Biochemist: The target is a cold-shock DNA-binding domain protein from the Bacteroidota/Chlorobiota group: MAARRGVVKWFDAKKGYGFIIHPEGGADIFVHYSQIISERRFKTLRTGQIVEFELHEGPKGLHARNVVPLDEVQRKAASGERTPRQQQSHSLSRS

The starting nanobody is: EVQLVESGGGLVQAGGSLRLSCVASGITFFYDLQAWYRQPPGNERDWVATINSGETLYADSVKGRFTVSRDNAKNTLYLQMNSLEPEDTATYYCWDTKNSIWGQGTLVTVSS

Modelled complex:
Amino acid sequence: MAARRGVVKWFDAKKGYGFIIHPEGGADIFVHYSQIISERRFKTLRTGQIVEFELHEGPKGLHARNVVPLDEVQRKAASGERTPRQQQSHSLSRS
Amino acid sequence: EVQLVESGGGLVQAGGSLRLSCVASGITFFYDLQAWYRQPPGNERDWVATINSGETLYADSVKGRFTVSRDNAKNTLYLQMNSLEPEDTATYYCWDTKNSIWGQGTLVTVSS
Repeated sequence: MAARRGVVKWFDAKKGYGFIIHPEGGADIFVHYSQIISERRFKTLRTGQIVEFELHEGPKGLHARNVVPLDEVQRKAASGERTPRQQQSHSLSRS
Repeated sequence: EVQLVESGGGLVQAGGSLRLSCVASGITFFYDLQAWYRQPPGNERDWVATINSGETLYADSVKGRFTVSRDNAKNTLYLQMNSLEPEDTATYYCWDTKNSIWGQGTLVTVSS
């Protein structure tokens, strides 16, 4: 219910699900691709990615809803990588 | 205010060891997840290790060589790096999940 932040433990893009490391310890938190809030067509996550999410408990254990990738790994990088999607001014630096 | 400061980086020969520290001020680490990331020159920031109250986890590239720990009494997160390789050269950053903040980084250069 309250929004939480965490780090993705792994995500299988072919199967469309994975787990987030529980920020306070305990069982891993299941995440299904349908809960990823992104405008990209292919919704996926990467190991180590920082996300914000709502933590819920259901019959199968803990799961995340409304998962927002906080995409801070790139503060910017946008250059030279995938075809120039030049974007944004970005901004923030993490350093 | 809230701030994280990394230290302990430097130049070291391949095979050597370093211990990085991240000292927090304005917050405590007791119940939060913290993590180490690194940014090799000219590349994106990569995940290195995570610690929370129940477990530690490591990227495959550092597993067995790096150990994350913390000392709550000193409000300090550590990364012990052993058997360093040139590919470990990067600026290392700590991150605190509760406040979503980064330190300014400490440079580690591993020469062959």

Numbering each chain sequentially, how does it sit?

Structural biologist: Every structure and binding verdict here comes from computation, not experiment. CDR1 and CDR2 meet the target's Ile21–Glu24 loop and nearby Val7 and Lys9, while CDR3 hydrogen-bonds to the target's strand at Arg5. Framework Tyr37, Trp47 and Trp102 cover target Thr47, Gly48 and Ile50. This is our first template, the best design so far, on which each step builds.

Biochemist: The first step is Y31M, L33F and N52V. Tyr31 grazes the target's loop, Leu33 packs against target Val7, Ile21 and Pro23, and Asn52 hydrogen-bonds to target His22's backbone.

Structural biologist: It comes out behind in the prediction. Met31 finds no partner, Val52 trades a hydrogen bond for packing, and Phe33 moves toward target Arg5 and Ile50. The pose shifts and Tyr37 loses its contacts, perhaps because of the bulkier ring.

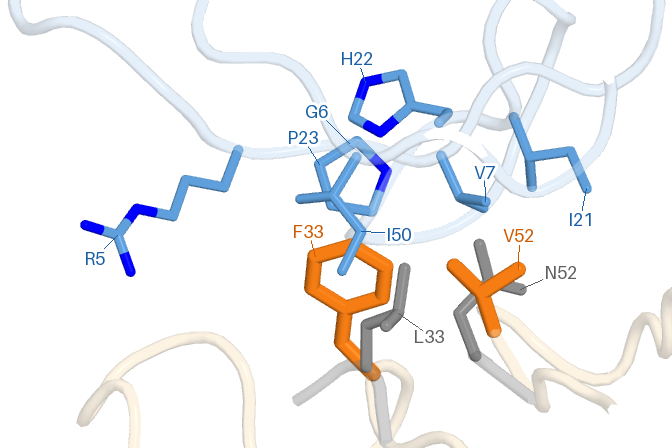
L33F and N52V near target Val7, Ile21 and Pro23, with old side chains gray, new ones orange and target residues blue. Here and below, any dashes link polar atoms that lie close in one sampled model; some don't hold up in repeat predictions, and the text doesn't count them.

Biochemist: What about S53R, L57V and T97A? Ser53 bonds to target Glu24's backbone, Leu57 rests on target Lys9 and Ile21, and Thr97 bonds to target Arg5.

Structural biologist: That is expected to be a weaker binder. Arg53 lies against target Gly25, Val57 loses steady contact and Ala97 only brushes Arg5. The missing hydrogen bonds may be the cost.

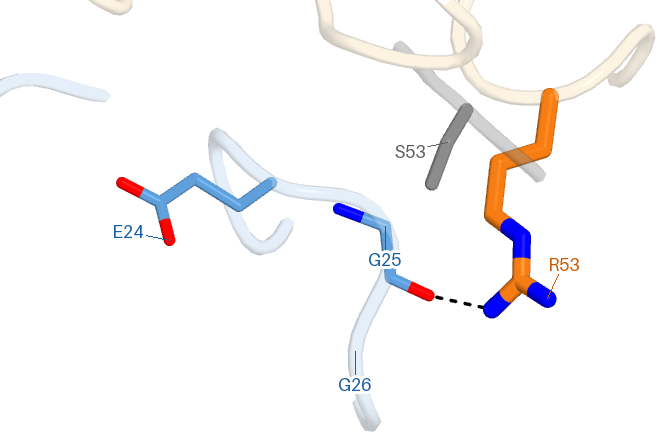
S53R beside target Glu24, Gly25 and Gly26.

Biochemist: Take L33A, T97I and S100Y. Leu33 touches the target's loop, while Thr97 and Ser100 meet its Arg5.

Structural biologist: The variant falls far behind in the prediction. No reliable pose emerges, so contacts cannot explain it.

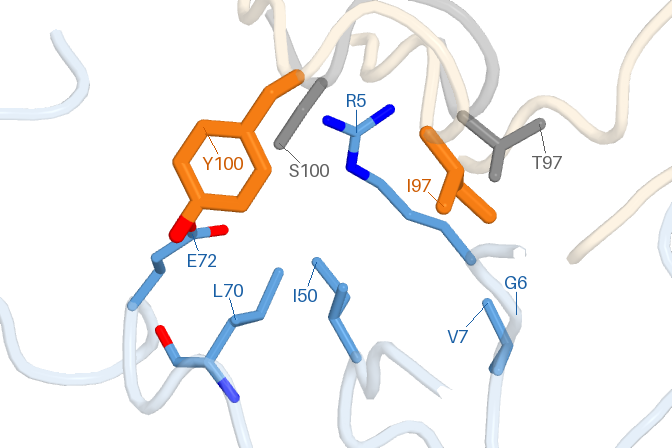
T97I and S100Y overlaid near target Arg5, Val7 and Ile50.

Biochemist: And L33F, G54L and E55M? Leu33 packs on target Pro23, Gly54 skims target Gly25, and Glu55 forms a salt bridge with target Lys9.

Structural biologist: Expect a much weaker binder. Its placement is uncertain, and no change can be singled out.

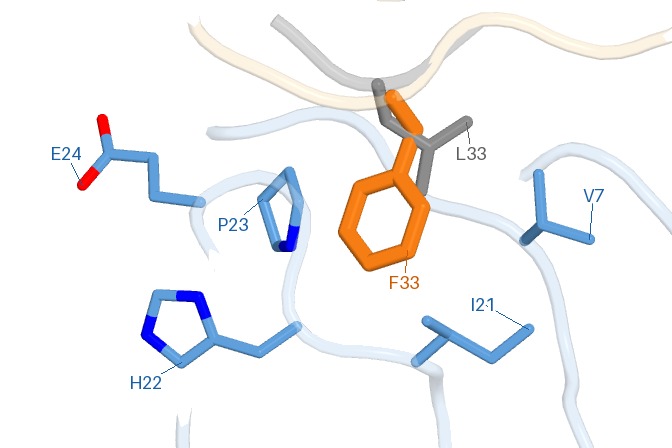
L33F overlaid near target Val7, Ile21 and Pro23.

Biochemist: L33I, L57V and S100I alter both leucines touching target Ile21, plus the serine against target Arg5.

Structural biologist: They come out far behind in the prediction, without a dependable pose. Branching next to the backbone might suit position 33 poorly, but that is untested alone.

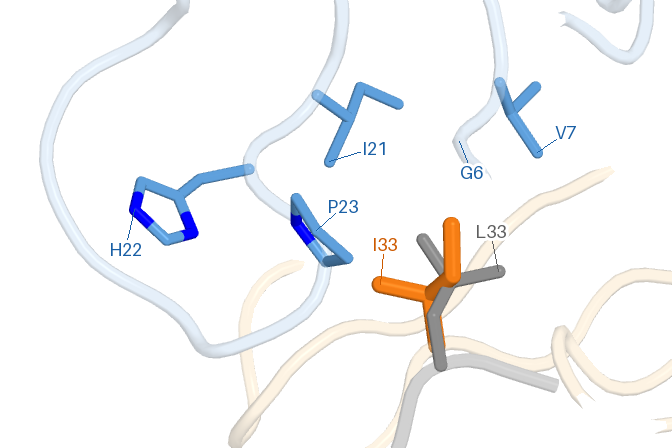
L33I near target Val7, Ile21 and Pro23.

Biochemist: L33Y, T50Y and S100H put rings where Leu33 and Thr50 meet target Ile21 and Ser100 meets target Arg5.

Structural biologist: This is expected to be a far weaker binder. The model cannot place it confidently, so crowding is only a guess.

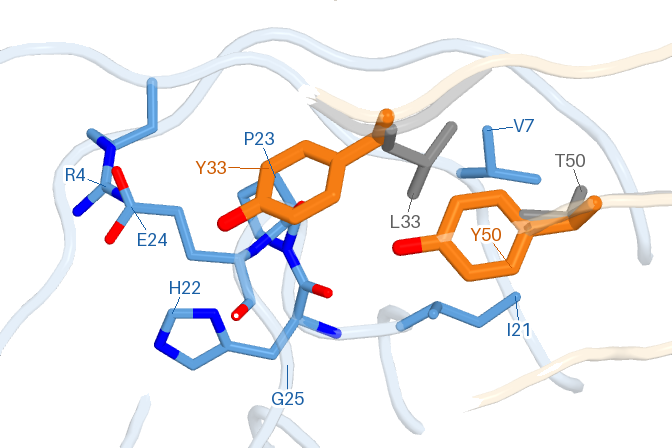
L33Y and T50Y overlaid near target Val7, Ile21 and Pro23.

Biochemist: How does W95F fare alone? Trp95 in CDR3 packs against target Ile50.

Structural biologist: It lands behind in the prediction. Phe95 still reaches Ile50, but the binder shifts, losing hydrogen bonds from Leu33 and Thr97. The larger indole probably helps seat the whole interface.

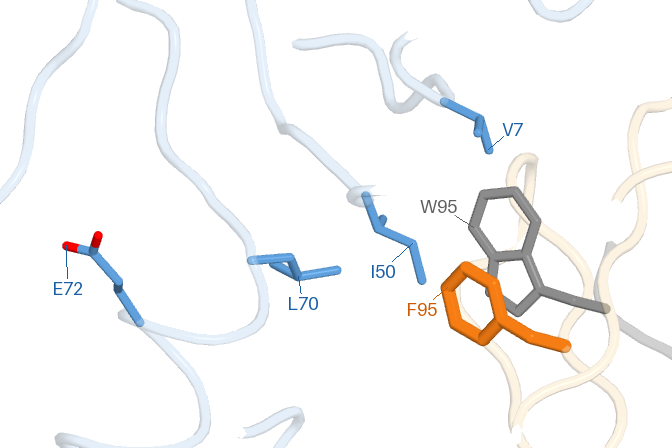
W95F near target Val7 and Ile50.

Biochemist: Next come S53M, L57R and T97Y, replacing hydrogen bonds to target Glu24 and Arg5 and packing on target Lys9 and Ile21.

Structural biologist: A much weaker binder is expected, with no trustworthy pose. Arginine near Lys9 could be repelled, though that is conjecture.

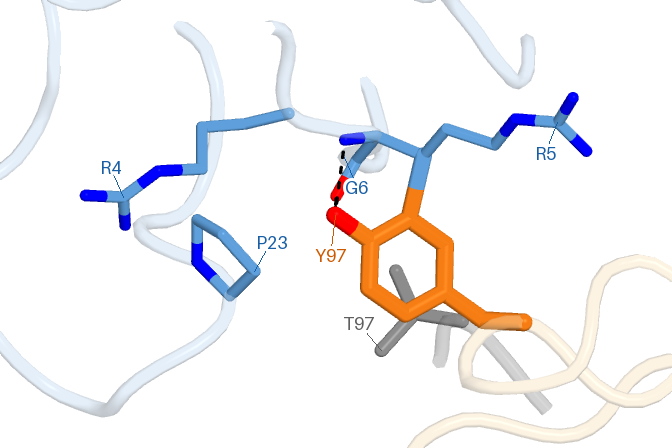
T97Y near target Arg4, Arg5 and Gly6.

Biochemist: What of L57M alone, at that CDR2 contact with target Lys9 and Ile21?

Structural biologist: The prediction puts it behind. Met57 touches both, but the pose moves, Thr50 leaves Ile21 and Ser53 loses its hydrogen bond. Despite added CDR3 contacts, the longer side chain seems to unsettle CDR2.

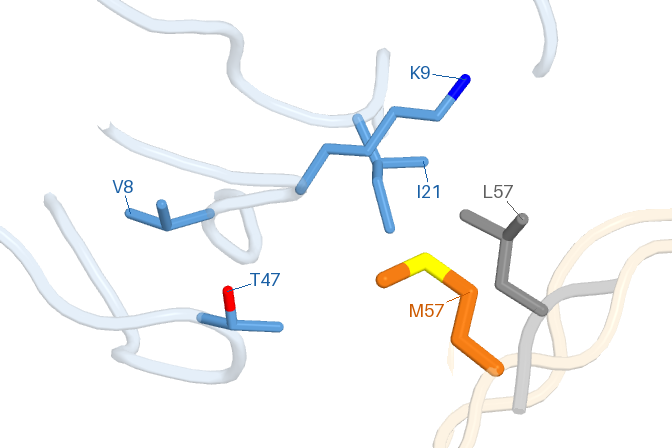
L57M near target Lys9, Ile21 and Thr47.

Biochemist: Consider G54R, K98Y and S100N. Gly54 hardly reaches target Gly25, while Lys98's backbone and Ser100 engage target Arg5.

Structural biologist: This comes out ahead in the prediction and becomes the template. Arg54 packs on Gly25, bonds to target Gly26's backbone and pairs with target Asp28, despite nearing the positive Lys9. Tyr98 and Asn100 preserve the earlier contacts, so Arg54's reach is the likeliest explanation, though it is not isolated.

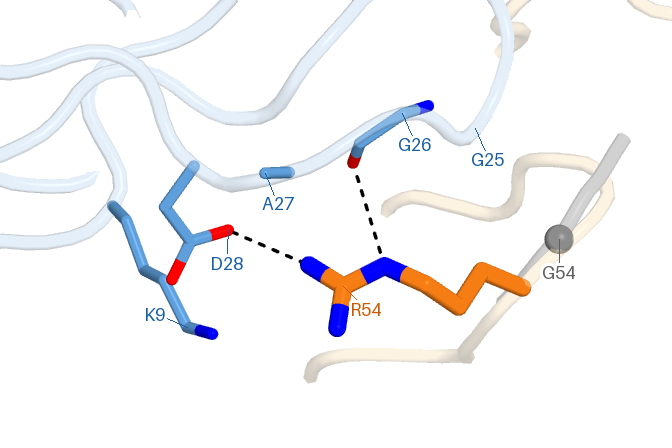
G54R among target Lys9, Gly25, Gly26 and Asp28.

Biochemist: Then E55S, Y98K and N100G? Glu55 sits by target Lys9 and Asp28, and the other two contact target Arg5.

Structural biologist: It comes out level in the prediction, so the template stays. Ser55 loses contact and Gly100 nearly does, while Lys98 keeps the backbone bond, which needs no particular side chain. Losing attraction to Lys9 may be offset by losing repulsion from Asp28.

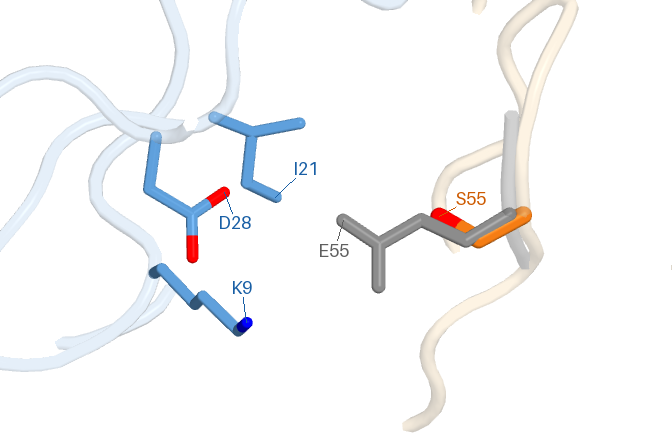
E55S near target Lys9, Ile21 and Asp28.

Biochemist: Now L57V by itself, where leucine packs on target Lys9 and Ile21.

Structural biologist: It is expected to be a stronger binder and is carried forward. Val57 keeps both contacts, Trp47 gains target Val7 and Asn52 gains target Gly25. A compact side chain may let the surfaces settle closer. Its earlier losses probably reflect the accompanying changes or the older template.

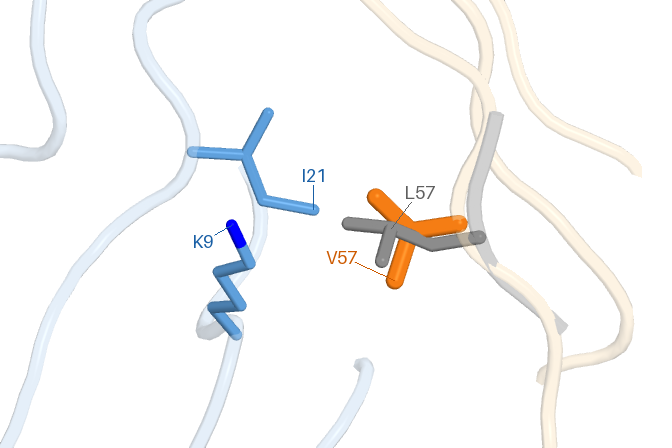
L57V against target Lys9 and Ile21.

Biochemist: N99A trims a CDR3 residue that only grazes target Arg5.

Structural biologist: The prediction is about even, and Asn99 stays. The pose shifts, but alanine is similarly peripheral, suggesting this side chain contributes little.

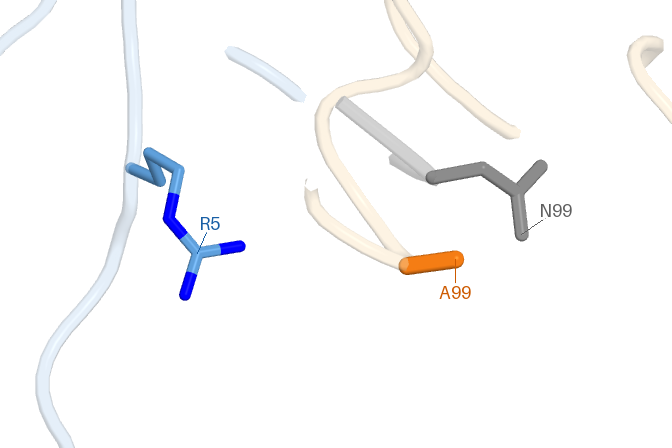
N99A near target Arg5.

Biochemist: What about L33G, N52R and S53G? Leu33 and Asn52 hydrogen-bond to the target's loop, which Ser53 now just brushes.

Structural biologist: They finish far behind in the prediction, with no credible pose. Two glycines could remove packing and loosen the binder's loops.

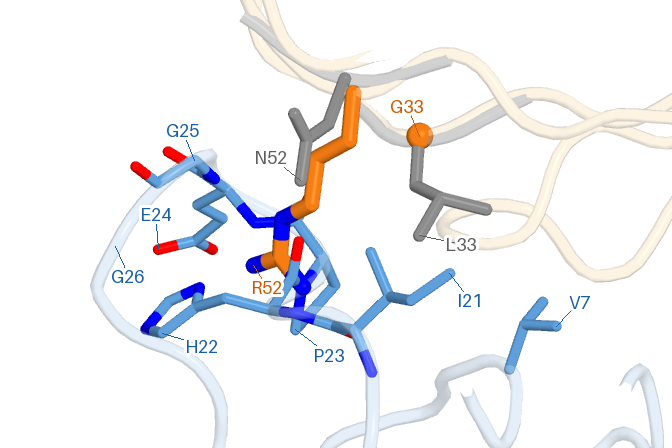
L33G and N52R overlaid near target Ile21, His22 and Pro23.

Biochemist: Next are D32E, W95K and N100P. Asp32 skims target Pro23, Trp95 now covers target Arg5, Val7 and Ile50, and Asn100 touches Arg5.

Structural biologist: That is expected to be a much weaker binder. Glu32 remains marginal, Lys95 retains only Ile50 and Pro100 loses contact. CDR3's hydrogen bonds rearrange, and Trp102 leaves Ile50. Lysine probably replaces a broad ring poorly on this hydrophobic patch, and proline may distort the loop.

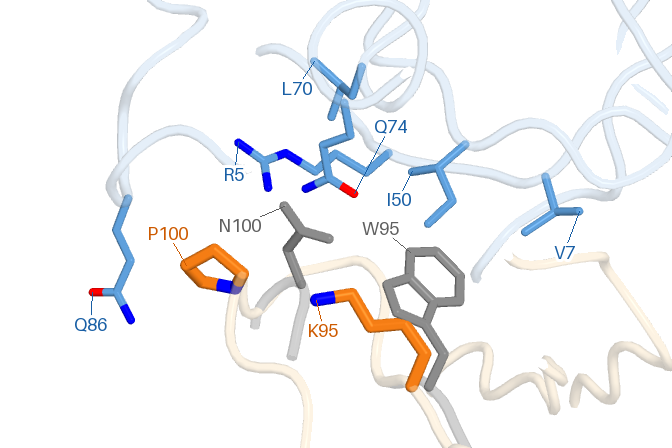
W95K and N100P near target Arg5, Val7 and Ile50.

Biochemist: And L33T, R54S and T97Y? The old residues contact target Pro23, Asp28 and Arg5, respectively.

Structural biologist: The prediction leaves them far behind. Three contact points change together and the pose is unresolved, so the cause is unclear.

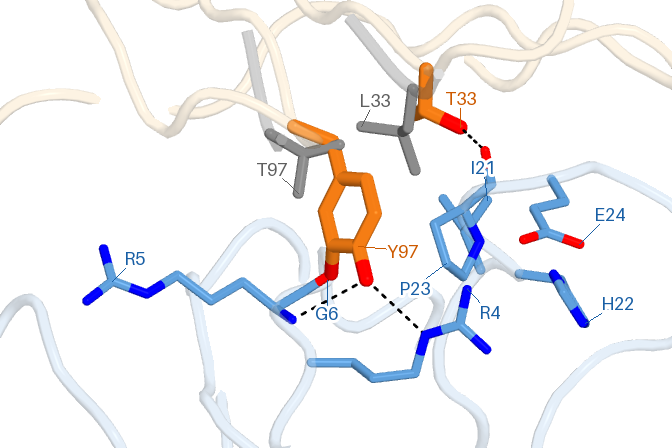
L33T and T97Y near target Arg5, Ile21 and Pro23.

Biochemist: Take Y31N, D32N and T97S. The first two lightly touch target Pro23, and Thr97 makes two hydrogen bonds with target Arg5.

Structural biologist: This comes out ahead in the prediction, giving a new template. Both asparagines stay marginal, while Ser97 keeps its backbone bond and trades the other for packing on Arg5. The pose shifts and Trp95 leaves target Val7, so the contacts do not readily explain the gain.

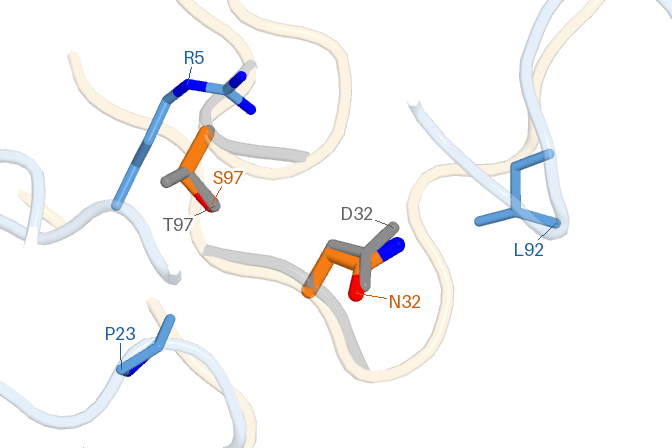
D32N and T97S near target Arg5 and Pro23.

Biochemist: How about L33Y, S53L and N99D? Leu33 holds target Ile21 and Pro23, Ser53 again bonds to target Glu24, and Asn99 grazes target Arg5, Ser89 and Ser93.

Structural biologist: A far weaker binder is expected. Tyr33 bonds to the backbone of target Arg5 and Gly6, giving up Ile21 and the Pro23 hydrogen bond. Leu53 and Asp99 make only glancing contact. Trp95 and Ser97 stop packing on Arg5, so the ring may displace them.

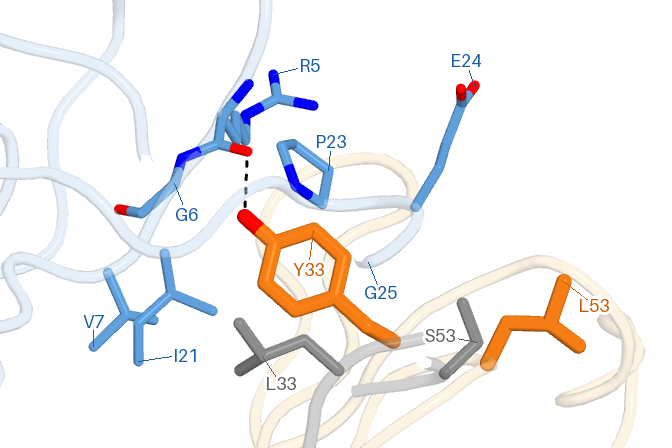
L33Y and S53L near target Arg5, Gly6, Pro23 and Glu24.

Biochemist: Then F30K, R54K and N99V? Phe30 has no steady partner, Arg54 spans target Gly25, Gly26 and Asp28, and Asn99 is peripheral.

Structural biologist: It roughly ties in the prediction, and the template is kept. Lys30 and Val99 add no real contact. Lys54 retains Gly25 and Gly26 but loses both the Asp28 salt bridge and the repulsion from target Lys9, which may cancel.

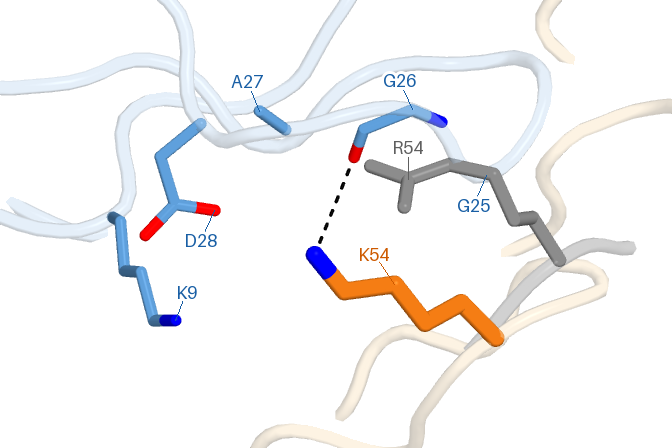
R54K near target Lys9, Gly25, Gly26 and Asp28.

Biochemist: Which design is best overall?

Structural biologist: The one carrying Y31N, D32N, G54R, L57V, T97S, K98Y and S100N. It has a confidently modelled interface and is expected to be a much stronger binder than the start: EVQLVESGGGLVQAGGSLRLSCVASGITFFNNLQAWYRQPPGNERDWVATINSRETVYADSVKGRFTVSRDNAKNTLYLQMNSLEPEDTATYYCWDSYNNIWGQGTLVTVSS

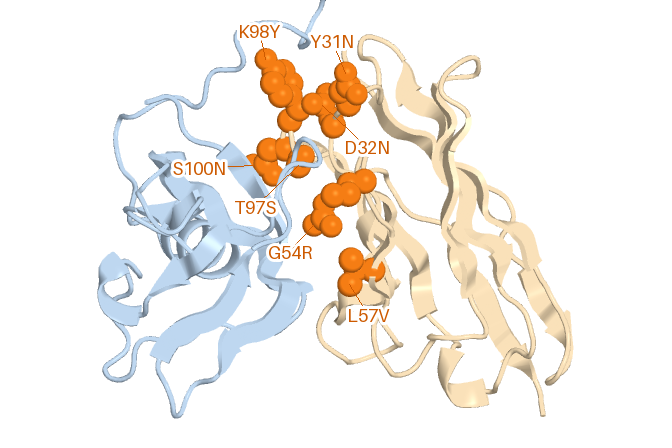
The final complex, with the target pale blue, the binder pale orange and changed side chains as orange spheres.

Biochemist: So what does this target want?

Structural biologist: The predictions favor tryptophan at binder position 95, joining Tyr37 and Trp102 on target Ile50, and compact valine at 57 against target Ile21. Along the target's loop, they favor Leu33 for packing, Asn52 and Ser53 for backbone hydrogen bonds, and a long, basic residue at 54. At target Arg5, they favor a small hydroxyl residue at 97 and backbone bonding from 97 and 98, while 98 and 99 tolerate different side chains.

Avoid phenylalanine or lysine at 95 and methionine at 57. Every variant replacing Leu33 or putting bulk at 97 also falls behind in the prediction, though always alongside other changes.